# Substitutions in a nanobody against a glyoxalase/bleomycin resistance protein/dioxygenase

The target is a glyoxalase/bleomycin resistance protein/dioxygenase from Actinomycetes.

Target sequence: MTGRWPALFSGWRENVVMVTFKINLLVVYTADLDACGEFYGRLGLRFTRERHGSGPEHLAATLADGSVLELYPARSGVPTGRLRLGLTVDPGTTEPPLPPGCHVLQDPDGRTVDLQVGIR

Starting nanobody, numbered sequentially along the chain: QVQLVESGGGLVQAGGSLRLSCAASRRTGSATIMAWFRQAPGKEREFVAKISGTRGTTTYGDSVKGRFTISRDNAEYLVYLQMDSLKPEDTAVYYCAANLLGLVSNSESAFDYWGQGTQVTVSS

Modelled complex:
């Protein structure tokens, strides 16, 4: 869960607004939509193929917290550049399975994925 | 299941060249990192080269850098190892391997599927 601000204990009314935000959408542009979908799919993400209006066909996956990861074709041939993602999965989620612990992966466009596989 | 079959091994004189091929089953996919390893008699299996799926980024072991070239034909599900300037020390069984999850490590444990191996012998 997100961290909370420490409460001040001095006899004041606490008026601190806890700013809770989370990433609810991440769009990653890729040079090869099918290869990128395959990579993240093997980690456990289940994609649906979507199109919004006259835009390009893309892949969308909803994560456990309701946030969305979308993969879009890079129209100009320029994919999303250097990006490092930290992802957490339960044991047995990846195909093939990975042992518990930290793993460093590279996606098809060369981005780094730090994958935490939980114990159990 | 992923199946990998190596070919192209043989006997070659020092200074010569040889090209190995690895035929991968269609289930391998273009996102898979493909690699070559080798094992000389009495030694542990050694990383030789790898190539990333779609970008074709290559990495080489120090002992072969500048002499060996890995390449990939995703349409034909083929991976090649061009070996130039061969030395007797390059004598080994060469294995094709597949890393389906994109693990960055060059250790054997990063690779899920292996071929049967092809013998390369470099004579003095």
């Amino acid at each position: 869960m997100t961290g909370r601000w420490p409460a001040l204990f001095s006899g004041w009314r606490e008026n601190v607004v806890m700013v809770t935000f989370k990433i609810n959408l991440l769009v990653v542009y890729t040079a090869d939509l099918d290869a990128c979908g395959e990579f993240y799919g093997r980690l456990g993400l289940r994609f649906t193929r979507e199109r919004h209006g006259s835009g390009p066909e893309h892949l969308a996956a909803t994560l456990a917290d309701g946030s969305v990861l979308e993969l879009y074709p890079a129209r100009s041939g320029v994919p999303t550049g250097r990006l490092r993602l930290g992802l957490t999965v339960d044991p047995g989620t990846t195909e093939p399975p990975l042992p518990p612990g930290c793993h460093v992966l590279q996606d098809p466009d060369g981005r780094t994925v730090d994958l935490q596989v939980g114990i159990r | 299941q992923v199946q990998l079959v190596e070919s192209g091994g043989g006997l070659v004189q020092a200074g010569g060249s040889l090209r190995l091929s690895c035929a991968a089953s269609r289930r391998t996919g273009s996102a898979t990192i493909m690699a070559w390893f080798r094992q000389a008699p009495g030694k542990e299996r050694e990383f030789v080269a790898k190539i990333s799926g779609t970008r074709g980024t290559t990495t080489y072991g120090d002992s072969v850098k500048g002499r060996f070239t890995i390449s990939r034909d995703n349409a034909e599900y083929l991976v090649y190892l061009q070996m130039d300037s061969l030395k007797p020390e390059d004598t080994a069984v060469y294995y094709c391997a597949a890393n389906l999850l994109g693990l960055v490590s060059n250790s054997e444990s990063a690779f899920d599927y292996w071929g049967q191996g092809t013998q390369v012998t470099v004579s003095s």

All structures and outcomes here are computational predictions, and none comes from an assay.

## Trial 1: V104I

The substitution V104I leaves the ranking essentially unchanged, so the starting design remains the running best. Binder V104 shares a backbone hydrogen bond with the target's own V104 and rests against that residue and L105, both in a strand. Isoleucine keeps these contacts and also reaches target Q106, to no evident benefit.

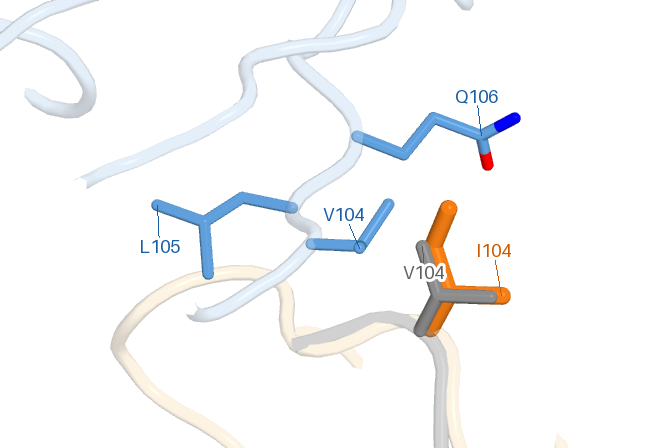
V104I, with the old side chain in gray, the new one in orange and target V104, L105 and Q106 in blue. In every panel, a dashed line is a polar contact in that particular model; only those that persist from model to model count as bonds in the text.

## Trial 2: A31F and E108S

Together, A31F and E108S have a negative predicted effect and are dropped. In CDR1, A31 only grazes target A35, E38, F39 and P108, and phenylalanine finds no lasting contact. Binder position 108 has none with either side chain. Elsewhere, binder T54 loses target D32, binder L100 loses target P96, and binder R26 approaches the like-charged target R42. The ring may be too bulky here, but neither substitution is tested alone.

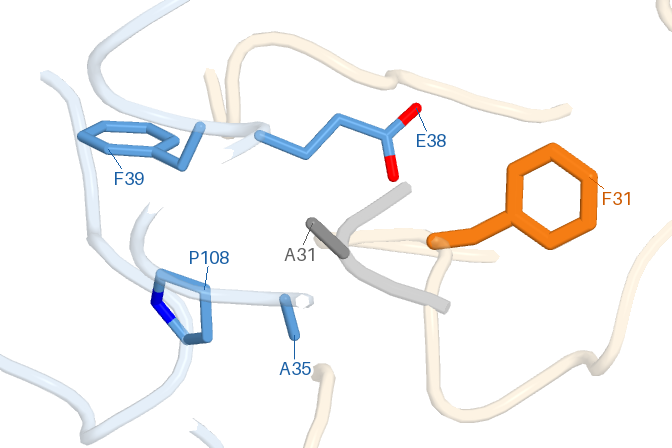
A31F with target A35, E38, F39 and P108.

## Trial 3: L100I

With L100I the design ranks worse, and leucine stays. This CDR3 residue makes a backbone hydrogen bond to target R42 and lies against both R42 and P96. Isoleucine, which branches closer to the backbone, holds R42 but loses P96. That loss may explain the decline, despite a new hydrogen bond from binder S52 to target Q106.

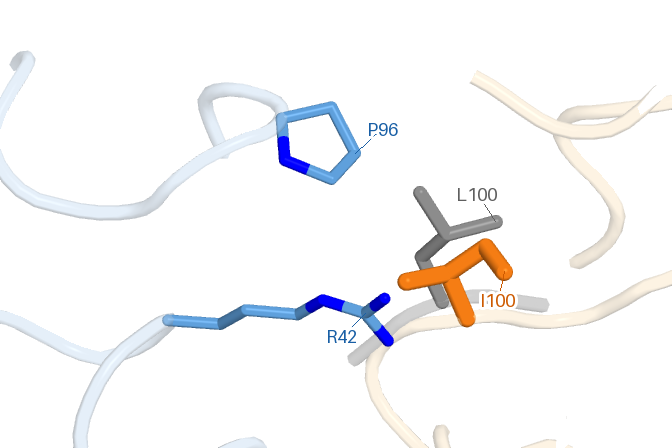
L100I with target R42 and P96.

## Trial 4: T28I

The modelled interface improves with T28I, which joins the running best. Binder T28 makes a backbone hydrogen bond to target R42, whereas I28 has no persistent target contact in this model. The contacts do not explain the gain.

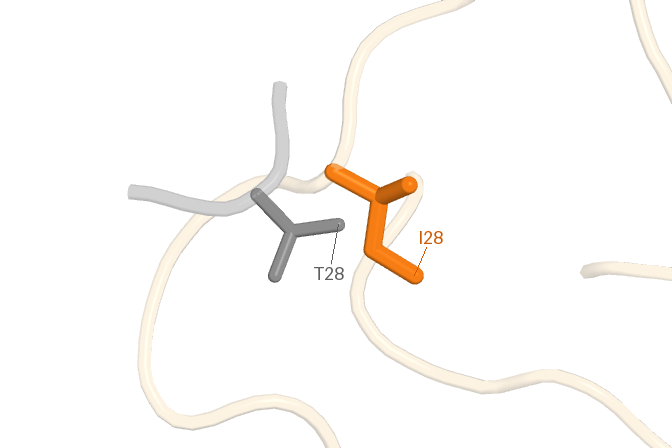
T28I, with the old binder laid onto the new pose and no target residue near enough to draw.

## Trial 5: L103M

L103M ranks far worse and is discarded. Binder L103 sits against target L98, H103 and L105, and methionine retains the leucines but loses the histidine. Both side chains are hydrophobic, so shape may matter: a branched residue could suit this patch better than a flexible, unbranched one.

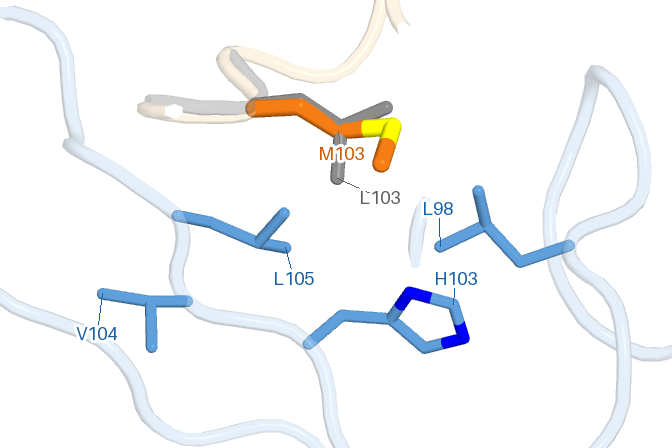
L103M with target L98, H103, V104 and L105.

## Trial 6: G102R

The predicted effect of G102R is positive, and it is carried forward. Glycine offers only a backbone hydrogen bond with target Q106. Arginine preserves it, lies against target F39, Q106, D107 and P108, and adds hydrogen bonds to the backbone of Q106 and D107. Its long side chain probably fills unused space while presenting donors to carbonyl oxygens. Meanwhile, binder A31 gains a backbone hydrogen bond to target E38, and binder T54 loses its backbone-to-backbone bond with target P108.

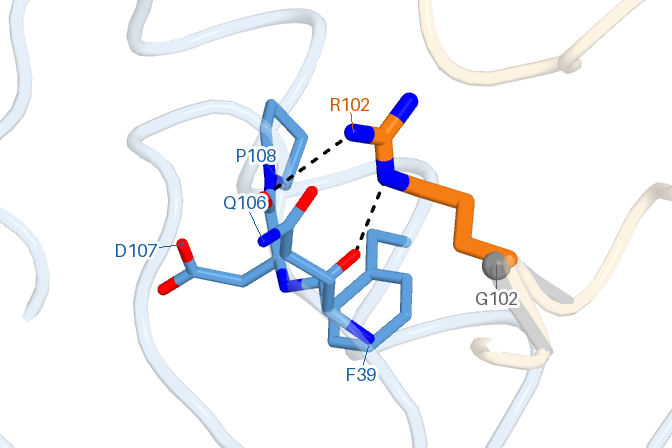
G102R with target F39, Q106, D107 and P108.

## Trial 7: V104I

In the design carrying I28 and R102, V104I ranks about the same, so valine is retained. Isoleucine again keeps the backbone bond and packing along the target strand while adding Q106. The extra methyl group seems to fit without contributing much.

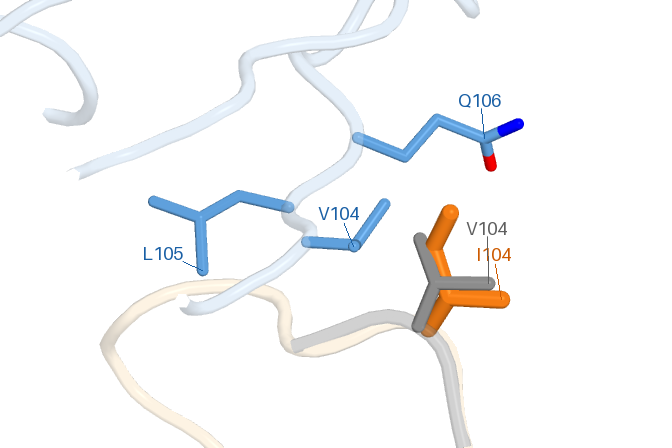
V104I with target V104, L105 and Q106.

## Trial 8: T32Y and R102Y

When T32Y is combined with R102Y, the modelled interface deteriorates sharply, and neither is kept. Binder T32 hydrogen-bonds to target R42, which Y32 merely brushes. Binder Y102 retains arginine's packing partners and backbone pairing, but lacks its additional bonds to the backbone of target Q106 and D107. Either loss could be responsible, and a new backbone bond from binder A31 to target R42 does not compensate.

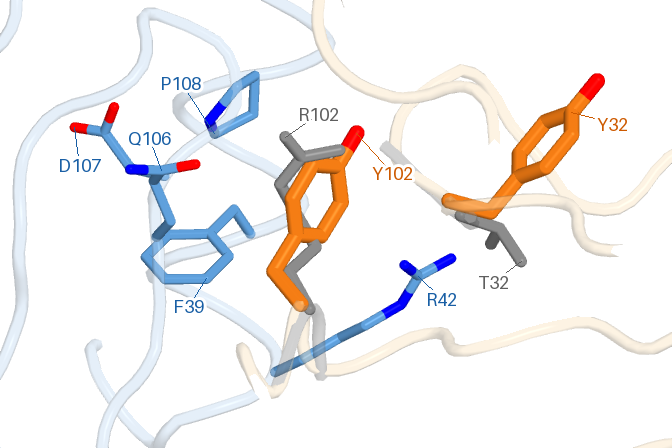
R102Y and T32Y with target F39, R42, Q106, D107 and P108.

## Trial 9: D112V

D112V has a neutral predicted effect and is not adopted. Aspartate and valine both lean on target P96, which suggests that this CDR3 contact does not need a negative charge.

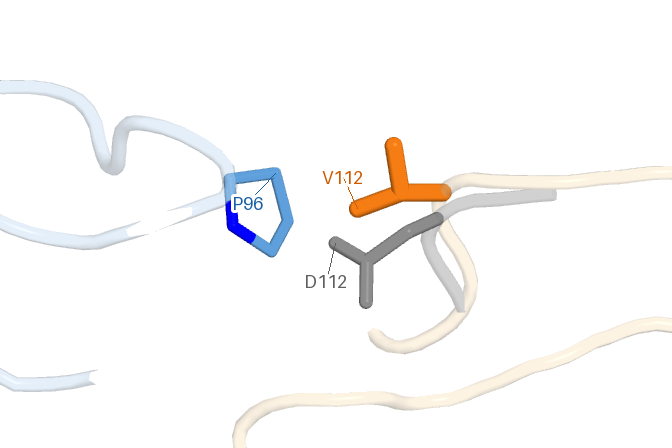
D112V with target P96.

## Trial 10: R102G and V104L

The pair R102G and V104L ranks worse, leaving the running best as it is. Glycine gives up all of arginine's side-chain contacts. Binder A31 loses its bond to target E38, while binder T54 regains its backbone pairing with target P108. Binder L104 behaves like isoleucine, keeping the strand contacts and adding target Q106. Given trial 6, removing arginine is the likelier cause, although V104L is not tested alone.

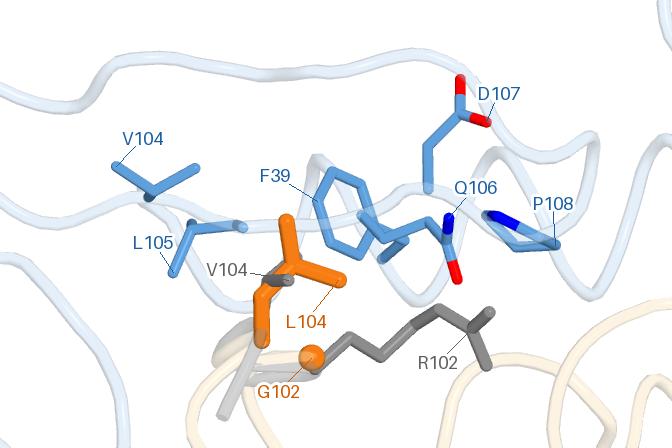
R102G and V104L with target F39, V104, L105, Q106, D107 and P108.

## Trial 11: R102E

For R102E the predicted effect is strongly negative, so arginine stays. The binder can no longer be placed reliably on the target, leaving no new contacts to interpret. Plausibly, a carboxylate cannot replace arginine as a donor to the target backbone and is also repelled by target D107 and D109.

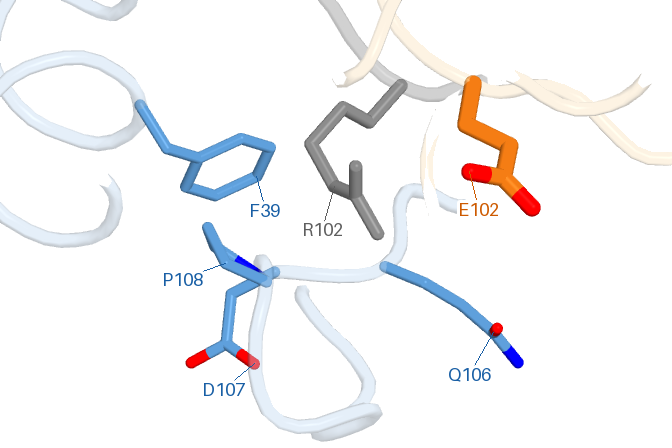
R102E with target F39, Q106, D107 and P108.

## Trial 12: L100I

On the present running best, L100I makes no appreciable difference to the ranking and is set aside. Isoleucine loses the backbone bond to target R42 but touches both R42 and P96. Binder A31, L101 and R102 lose packing with target F39, T94 and D107, respectively. Keeping P96 may be why the substitution is tolerated here, unlike in trial 3. The same change can fare differently in another background.

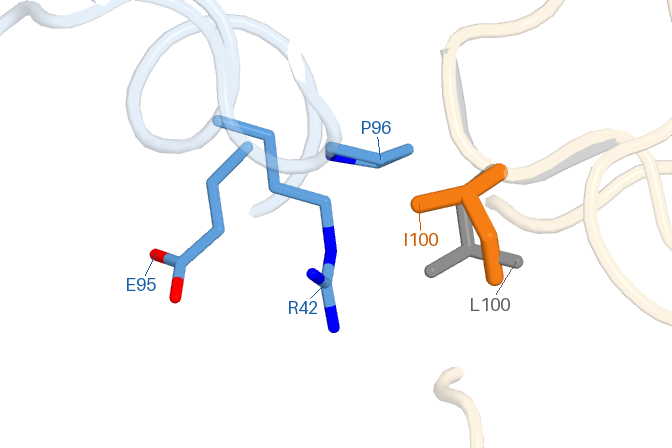
L100I with target R42, E95 and P96.

## Trial 13: T32N and D112Y

With T32N and D112Y the design ranks better, and both enter the running best. Binder N32 gives up threonine's hydrogen bond to target R42, while binder Y112 extends from target P96 to L98. Elsewhere, binder R27 gains a backbone bond to target R42, binder L101 reaches target E95, and binder Y113 meets target P96 as binder L100 leaves it. An aromatic ring plausibly suits this proline-rich loop, but the gain cannot be assigned to either substitution alone.

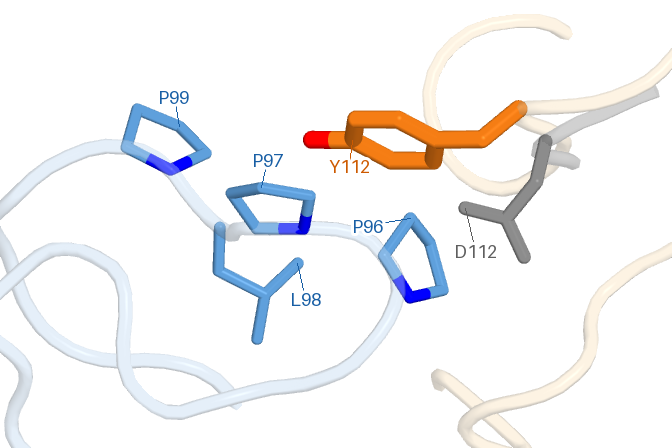
D112Y with target P96, P97, L98 and P99.

## Trial 14: L101F

The modelled interface deteriorates greatly under L101F, which is rejected. Binder L101 nestles among target R42, T94, E95, P96 and L98. Phenylalanine keeps these and adds L43, and binder Y112 reaches target P99, but binder L103 loses target L98. The larger ring may disturb its neighbours' fit, so more contacts need not mean a better design.

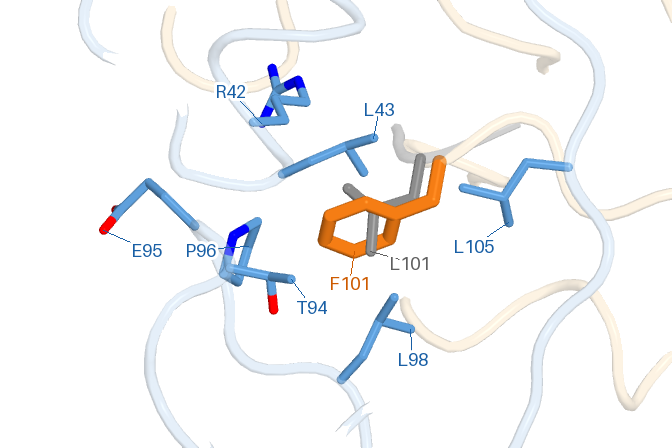
L101F with target R42, L43, T94, E95, P96, L98 and L105.

## Trial 15: G29L

G29L has a large negative predicted effect, and glycine is kept. Binder G29 only skims target E38 and R42. Leucine presses against E38, but the backbone bonds from binder R27 and I28 to target R42 disappear, as does that from binder S30 to target E38. Binder R26 also moves near the positive R42. Glycine's small size or conformational freedom probably lets CDR1 lie close to the target helix.

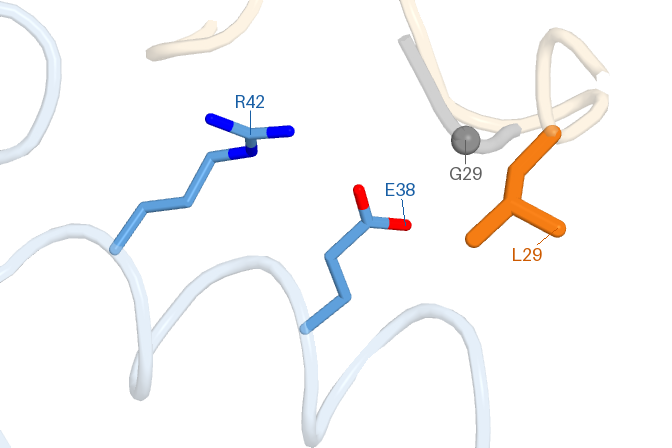
G29L with target E38 and R42.

## Trial 16: R55H and L103I

Combining R55H and L103I leaves the ranking about level, and neither is carried forward. In CDR2, R55 hydrogen-bonds to the backbone of target P108 and D109, whereas histidine hardly reaches P108. Binder I103 keeps target L105 but loses L98 and H103. The contacts do not explain why these losses are tolerated, and they suggest that losing H103 is not by itself the reason for methionine's result in trial 5.

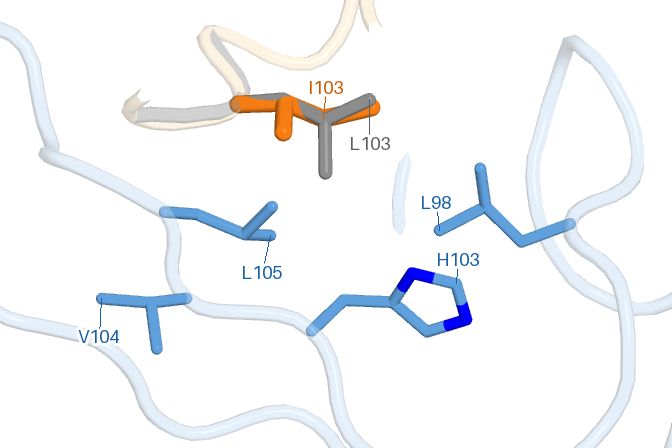
L103I with target L98, H103, V104 and L105.

## The final design

The overall best carries T28I, T32N, G102R and D112Y. It ranks far better than the start, and its interface is predicted with confidence.

Final sequence: QVQLVESGGGLVQAGGSLRLSCAASRRIGSANIMAWFRQAPGKEREFVAKISGTRGTTTYGDSVKGRFTISRDNAEYLVYLQMDSLKPEDTAVYYCAANLLRLVSNSESAFYYWGQGTQVTVSS

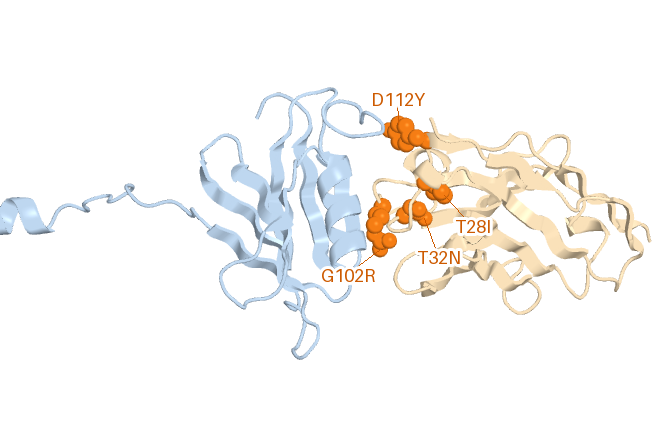
The final complex, with the target in pale blue, the binder in pale orange and side chains that differ from the start as orange spheres.

## What this target wants from a binder

The predictions favor an interface carried mainly by CDR3. At binder position 102 they favor arginine, which packs between target F39 and P108 and donates hydrogen bonds to the backbone of Q106 and D107. On either side, binder L101 and L103 supply branched hydrophobic side chains around target L98. Binder position 104 pairs with the target strand through its backbone, and valine is sufficient there. Leucine is the safer choice at binder position 100, and Y112, introduced together with N32, covers target P96 and L98.

In CDR1, the models favor keeping G29 within a loop whose backbone bonds to target E38 and R42. They also prefer isoleucine to threonine at position 28, for unclear reasons. CDR2 touches target P108 and D109, though binder R55 appears replaceable, at least alongside L103I.

The predictions argue against glutamate at binder position 102, phenylalanine at 101, methionine at 103 and leucine at 29. They also disfavor the pairs T32Y with R102Y, A31F with E108S, and R102G with V104L.